Designing a minibinder against a peptidase C39 domain-containing protein from Xenorhabdus

Target sequence: MSDNLLAGLVLIAGYHGVNLDSQMIKQRFCDENGNVGVTQCLLAAKKNALYARVVKKKIERLKYIQLPALILNKDKSFFILLRAEEDKFLIYDIENKNTKVIDKEKFCNIYTEELLMVSSPKSQGASML

Starting binder sequence: MERLRAQFEGLSDEEFEEAFQRRLKELEDLFNGTEGLSGEARTRAIHAIIRAMQDLKIIYVHR

A model of the two together, with the target as the first chain:
């Protein structure tokens, strides 16, 4: 479970051109039990020049946000949300490594209304300092 | 985008769905294959594949 969250962060960071070292993140940013949860991912992202934040968004707002983003599912699993439309959602299931289009009803059954948004100053026009 | 949309024009609903799922599966395989890449090759591949998946979904919505 927690390995899938870190795997998702690595993939989204890769989208932004940032190559995260998951082994170093596990070693350096784990909690007292050796797990890498949301808090640890936020710290790791900050240390790697990524802006990451947990936000609460109603499903109707997802078509307006920056994607890809990590979806926090009710069963404590994680999807990457790639695209959101009114009735159809394109997701990547990190654990099963499959990509699918699911309808709004199925998405509502899994979505907690919380997601991890990730952005990079590098990809948003920020110059290298 | 109009080139991509043109590839799906004139298809029956069944033909369109099959073509869409085939292309999505191809992109999924490429995306899962990025684990075998490293450095800039990996990040460039991840970016390009995610963009392609997003563009493909736009075609599905606008059918």
């Amino acid at each position: 479970m927690s390995d899938n969250l870190l795997a998702g962060l690595v993939l989204i960071a890769g989208y932004h051109g940032v190559n995260l070292d998951s082994q170093m993140i596990k070693q350096r940013f784990c909690d007292e039990n050796g797990n890498v949860g949301v808090t640890q991912c936020l710290l790791a992202a900050k240390k790697n020049a990524l802006y990451a934040r947990v936000v609460k968004k109603k499903i109707e707002r997802l078509k307006y946000i920056q994607l890809p983003a990590l979806i926090l599912n009710k069963d404590k699993s994680f999807f990457i949300l790639l695209r959101a439309e009114e009735d159809k959602f394109l997701i990547y299931d990190i654990e099963n490594k499959n990509t699918k289009v699911i309808d709004k009803e199925k998405f509502c059954n899994i979505y907690t209304e919380e997601l991890l948004m990730v952005s990079s100053p590098k990809s948003q026009g920020a110059s290298m300092l | 985008m109009e080139r991509l949309r043109a590839q799906f024009e004139g298809l029956s609903d069944e033909e369109f769905e099959e073509a869409f799922q085939r292309r999505l599966k191809e992109l999924e395989d490429l995306f899962n294959g990025t684990e075998g890449l490293s450095g800039e090759a990996r990040t460039r591949a991840i970016h390009a594949i995610i963009r392609a998946m997003q563009d493909l979904k736009i075609i599905y919505v606008h059918r």

Every structure and outcome here comes from a prediction model, and no binding was measured.

1. The first design changes F31H and Q54N, and by the model it is far less likely to bind than the starting binder, which remains the current lead. Binder F31, in helix 2, lies against target L11 and Y92, while Q54, in helix 3, hydrogen-bonds to the backbone of target L82. Histidine is more polar than phenylalanine and asparagine is shorter than glutamine, so either change could be responsible.

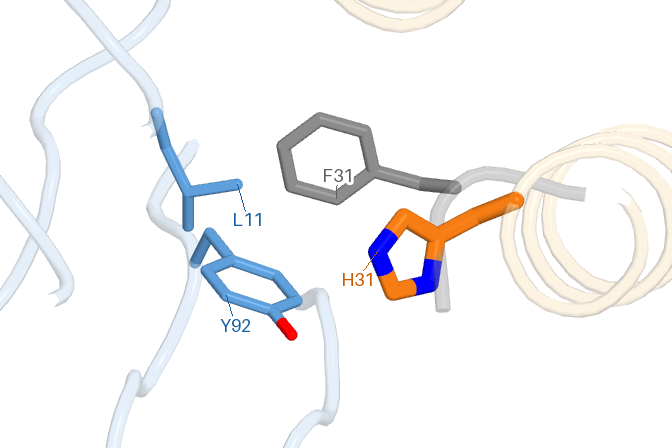
F31H beside target L11 and Y92, overlaid on the lead's pose, with the old side chain gray, the new one orange and target residues blue. These views use one predicted model apiece and draw its polar contacts as dashes; the text follows the consensus of the predictions, so the two can differ.

2. With N32R, the design underperforms badly in silico and is set aside. Binder N32 hydrogen-bonds to target Y92 and to the backbone of K97. Arginine is probably too long to reproduce these bonds, and it brings a positive charge near that lysine.

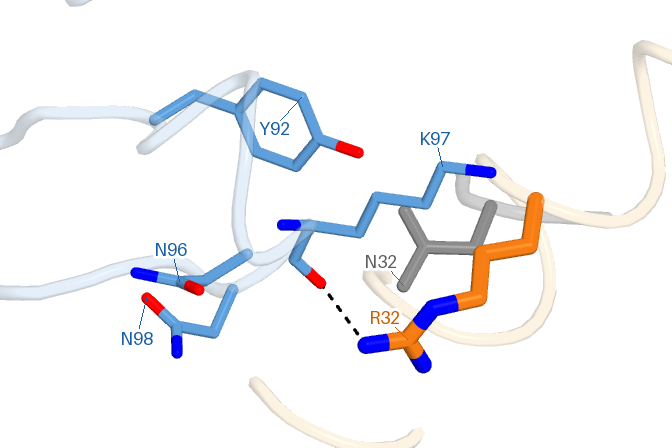
N32R with target Y92, N96, K97 and N98.

3. Combining F31Y and H47I makes binding much less likely in the model, so neither is kept. Tyrosine adds a hydroxyl to the ring that meets target L11 and Y92. In helix 3, isoleucine cannot make the hydrogen bond from binder H47 to the backbone of target Y15. This design does not separate the two effects.

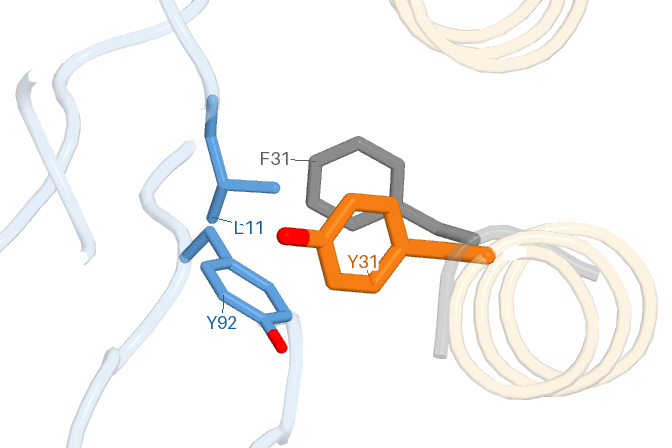
F31Y near target L11 and Y92, overlaid on the lead's pose.

4. The R42H design falls far behind the current lead in silico and is dropped. Binder R42, in helix 3, only grazes target V10 and N19, and the model cannot place the variant reliably. Such marginal contacts do not explain so large a loss.

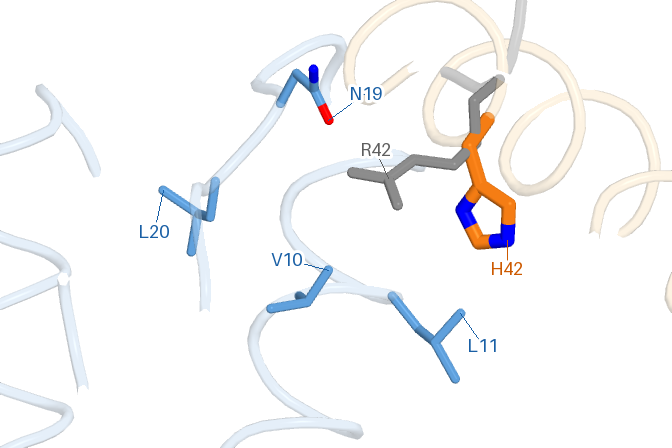
R42H with target V10, L11, N19 and L20, overlaid on the lead's pose.

5. Changing L24F gives a design that is less likely to bind, by the model, and leucine stays. Binder L24, in helix 2, rests on target T99, and phenylalanine also reaches L90 and V101. The wider contact brings no benefit, perhaps because a rigid ring fits this strand surface less comfortably than leucine.

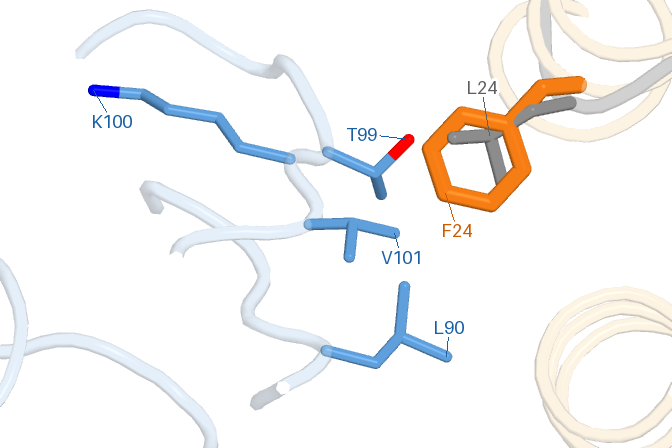
L24F with target L90, T99, K100 and V101.

6. The E28P design underperforms by a wide margin in silico and is discarded. Binder E28 touches target N98 and T99 and hydrogen-bonds to the T99 backbone. Proline cannot supply that bond and, lacking a backbone amide hydrogen, probably distorts helix 2 as well.

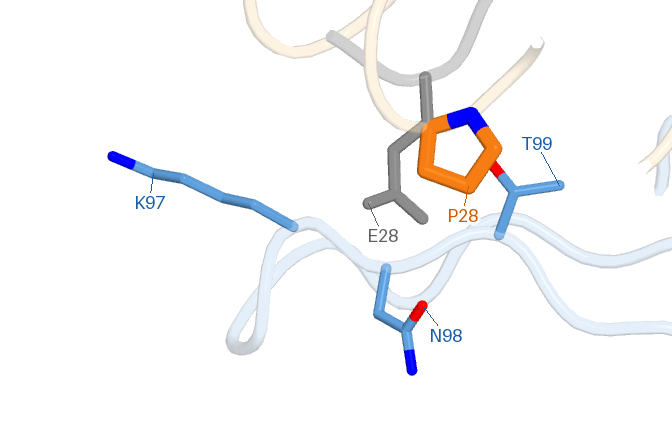
E28P with target K97, N98 and T99.

7. After the change E35Q, the model finds binding far less likely, and the lead stands. Binder E35, in helix 2, forms a salt bridge with target K97. Glutamine has nearly the same shape but no charge, which suggests that the charge itself matters.

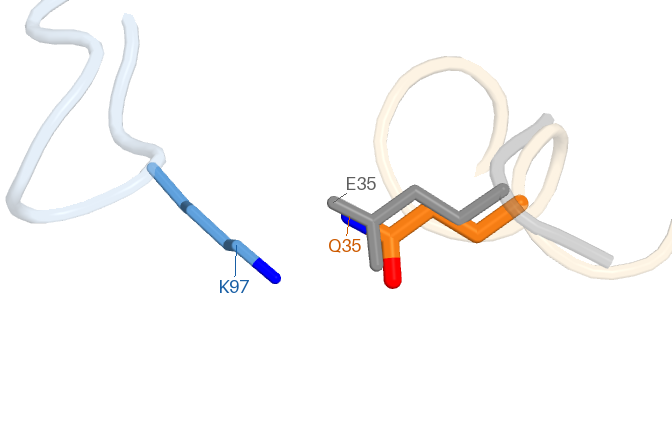
E35Q near target K97, overlaid on the lead's pose.

8. Next comes Q54L, which greatly underperforms the current lead in silico and is not retained. Leucine has no polar group to replace the hydrogen bond from binder Q54 to the backbone of target L82. A nonpolar side chain presumably leaves that backbone group without a partner.

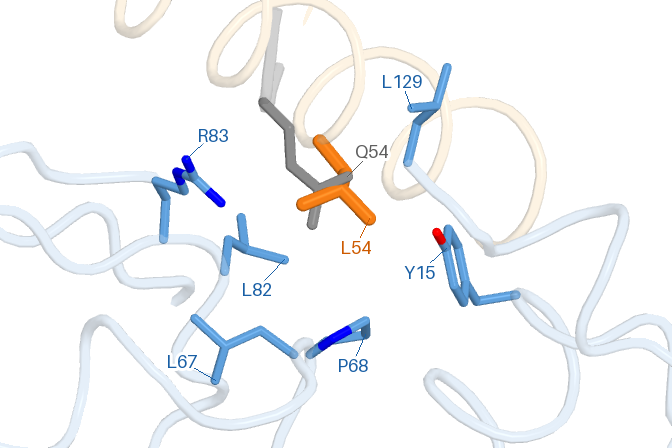
Q54L with target Y15, L67, P68, L82, R83 and L129.

9. With L24Y, the design is much less likely to bind, by the model, and is rejected. Where leucine lies against target T99, tyrosine yields no dependable arrangement of the complex. Both aromatic replacements thus lose to leucine, and the added hydroxyl may make an awkward fit worse.

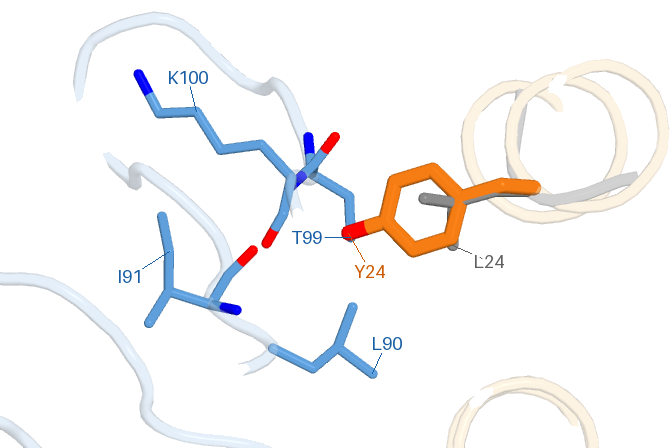
L24Y with target L90, I91, T99 and K100, overlaid on the lead's pose.

10. Together, F31K and R42A underperform heavily in silico, leaving the lead unchanged. Lysine puts a charge where the binder's ring meets target L11 and Y92, and alanine removes the long side chain that skims V10 and N19. Losing the ring is a plausible cause, but position 42 has already proved sensitive on its own.

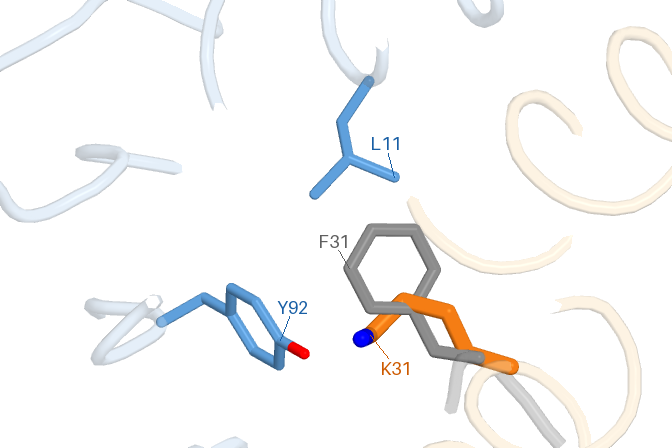
F31K near target L11 and Y92, overlaid on the lead's pose.

11. On its own, H47I makes the design far less likely to bind in the model, and it is dropped. Binder H47 both leans on target Y15 and hydrogen-bonds to its backbone. Isoleucine is nonpolar and branches close to the main chain, which may suit this spot poorly. This change alone could account for the result of design 3.

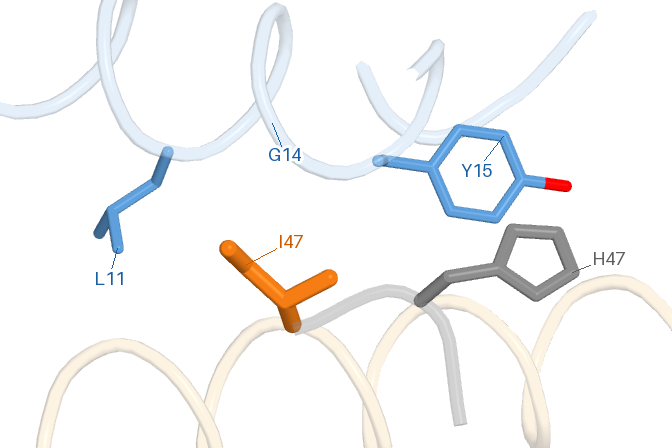
H47I with target L11, G14 and Y15.

12. The M53P design fares far worse than the current lead in silico and goes no further. Binder M53 makes only glancing contact with target L82, L90 and T99. The likelier cause is that proline disrupts helix 3, which carries much of the interface.

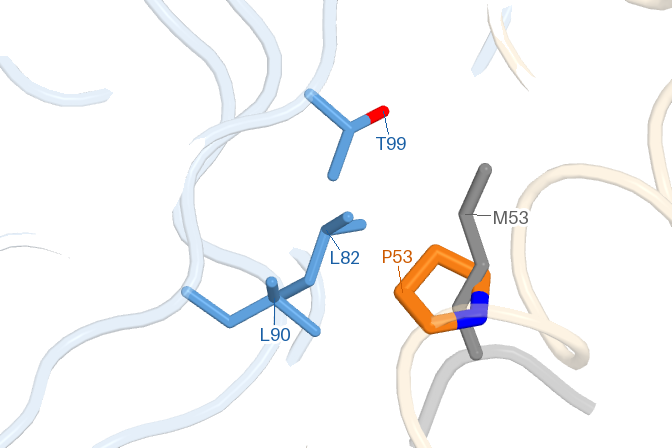
M53P with target L82, L90 and T99.

13. By the model, Q54R leaves the design much less likely to bind, so glutamine stays. Arginine can donate hydrogen bonds, but it is longer and brings a positive charge near target R83. Taken with the leucine result, this suggests that reaching the L82 backbone takes a polar group of suitable size and charge.

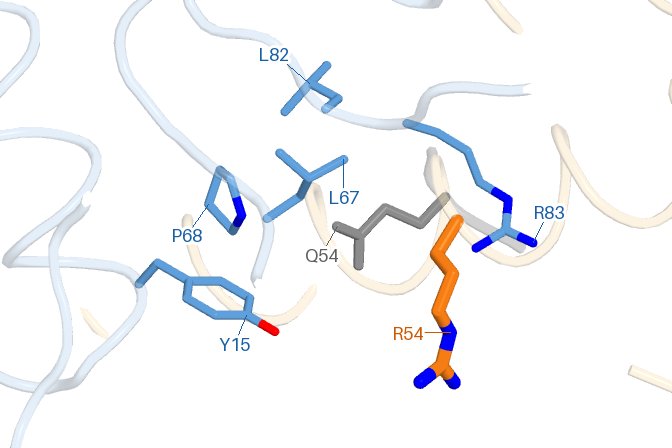
Q54R with target Y15, L67, P68, L82 and R83, overlaid on the lead's pose.

14. Pairing H47T with K57D produces a design that severely underperforms in silico, and neither is kept. Threonine, branched like isoleucine, offers little reach toward target Y15. Binder K57, in helix 3, lies along target R83, K88, L90 and V101. Aspartate might seem to complement those basic residues, but it lacks the long hydrocarbon stretch that covers the nonpolar ones. Either change could explain the loss.

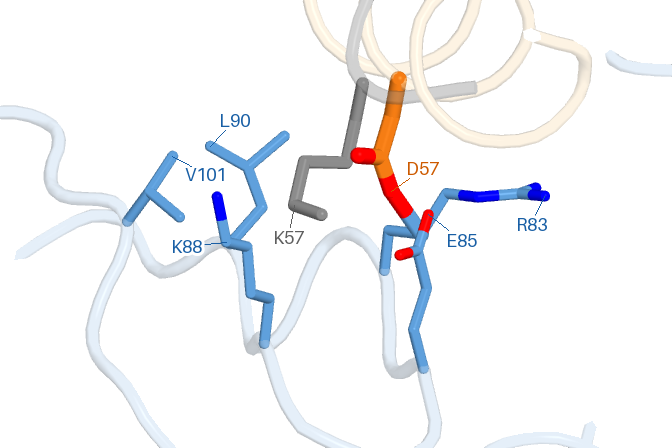
K57D with target R83, E85, K88, L90 and V101.

15. With H47K and H62Y, the design is far more likely to bind, by the model, and becomes the current lead. Binder K47 still lies against target Y15 but lacks the backbone hydrogen bond, so that bond appears dispensable. A flexible, unbranched side chain may simply fit well here. Position 62, near the binder's C terminus, has no persistent target contact before or after.

Elsewhere, binder E28 gains a hydrogen bond to target T99, and K57 gains one to the K88 backbone and reaches F89, while binder R51 leaves Y15. These shifts suggest that the binder seats slightly differently, but neither change can be credited alone.

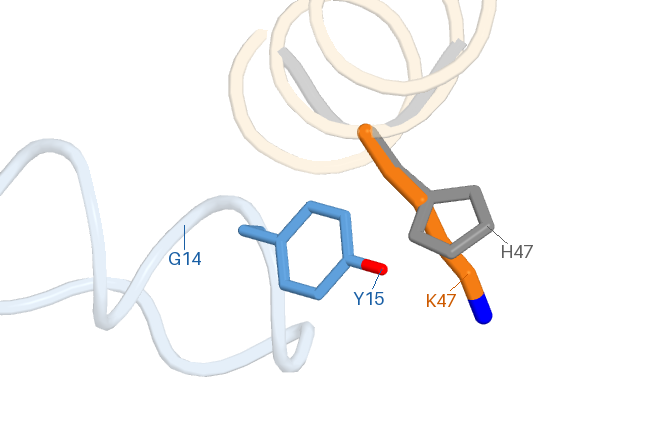
H47K with target G14 and Y15.

16. Adding K57F gives a design that outperforms the current lead in silico and replaces it. Phenylalanine gives up the hydrogen bond to the target K88 backbone, keeps contact with R83, K88, F89, L90 and V101, and reaches E85. The ring probably covers the nonpolar parts of this surface better, while removing a positive charge near R83 and K88. Binder I58 and Y62 now also touch E85, although E28 loses its recently gained hydrogen bond and its close fit against T99.

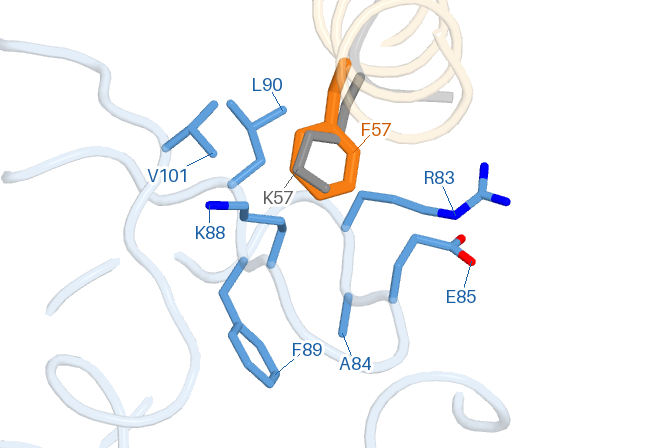
K57F with target R83, A84, E85, K88, F89, L90 and V101.

The best design overall carries H47K, K57F and H62Y. Its interface is confidently predicted, and by the model it is far more likely to bind than the starting binder.

Final binder sequence: MERLRAQFEGLSDEEFEEAFQRRLKELEDLFNGTEGLSGEARTRAIKAIIRAMQDLFIIYVYR

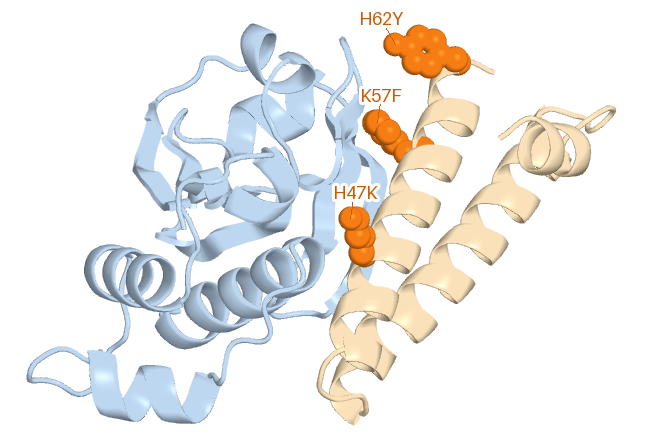
The final complex, with the target pale blue, the binder pale orange and the side chains that differ from the start as orange spheres.

The predictions favor a binder that covers the target's nonpolar surfaces and places polar partners precisely beside them. On helix 2, they favor leucine at 24 against target T99, glutamate at 35 opposite K97, and a compact amide at 32 for Y92 and the K97 backbone. E28 bonds to the T99 backbone and F31 covers L11 and Y92, although F31 was never changed alone.

On helix 3, binder T43, I46 and I50 sit against the target surface around G14 and Y15. The model favors glutamine at 54 for the L82 backbone and phenylalanine at 57 across the strands bearing R83, L90 and V101. Lysine at 47 and tyrosine at 62 are supported as a pair, with the first against Y15 and the second hydrogen-bonding to E85 in the final complex.

The predictions argue against proline within these helices, aromatic rings at 24, arginine at 32, neutralizing 35, isoleucine at 47, and leucine or arginine at 54. They also favor keeping binder R42, despite its slight contact with the target.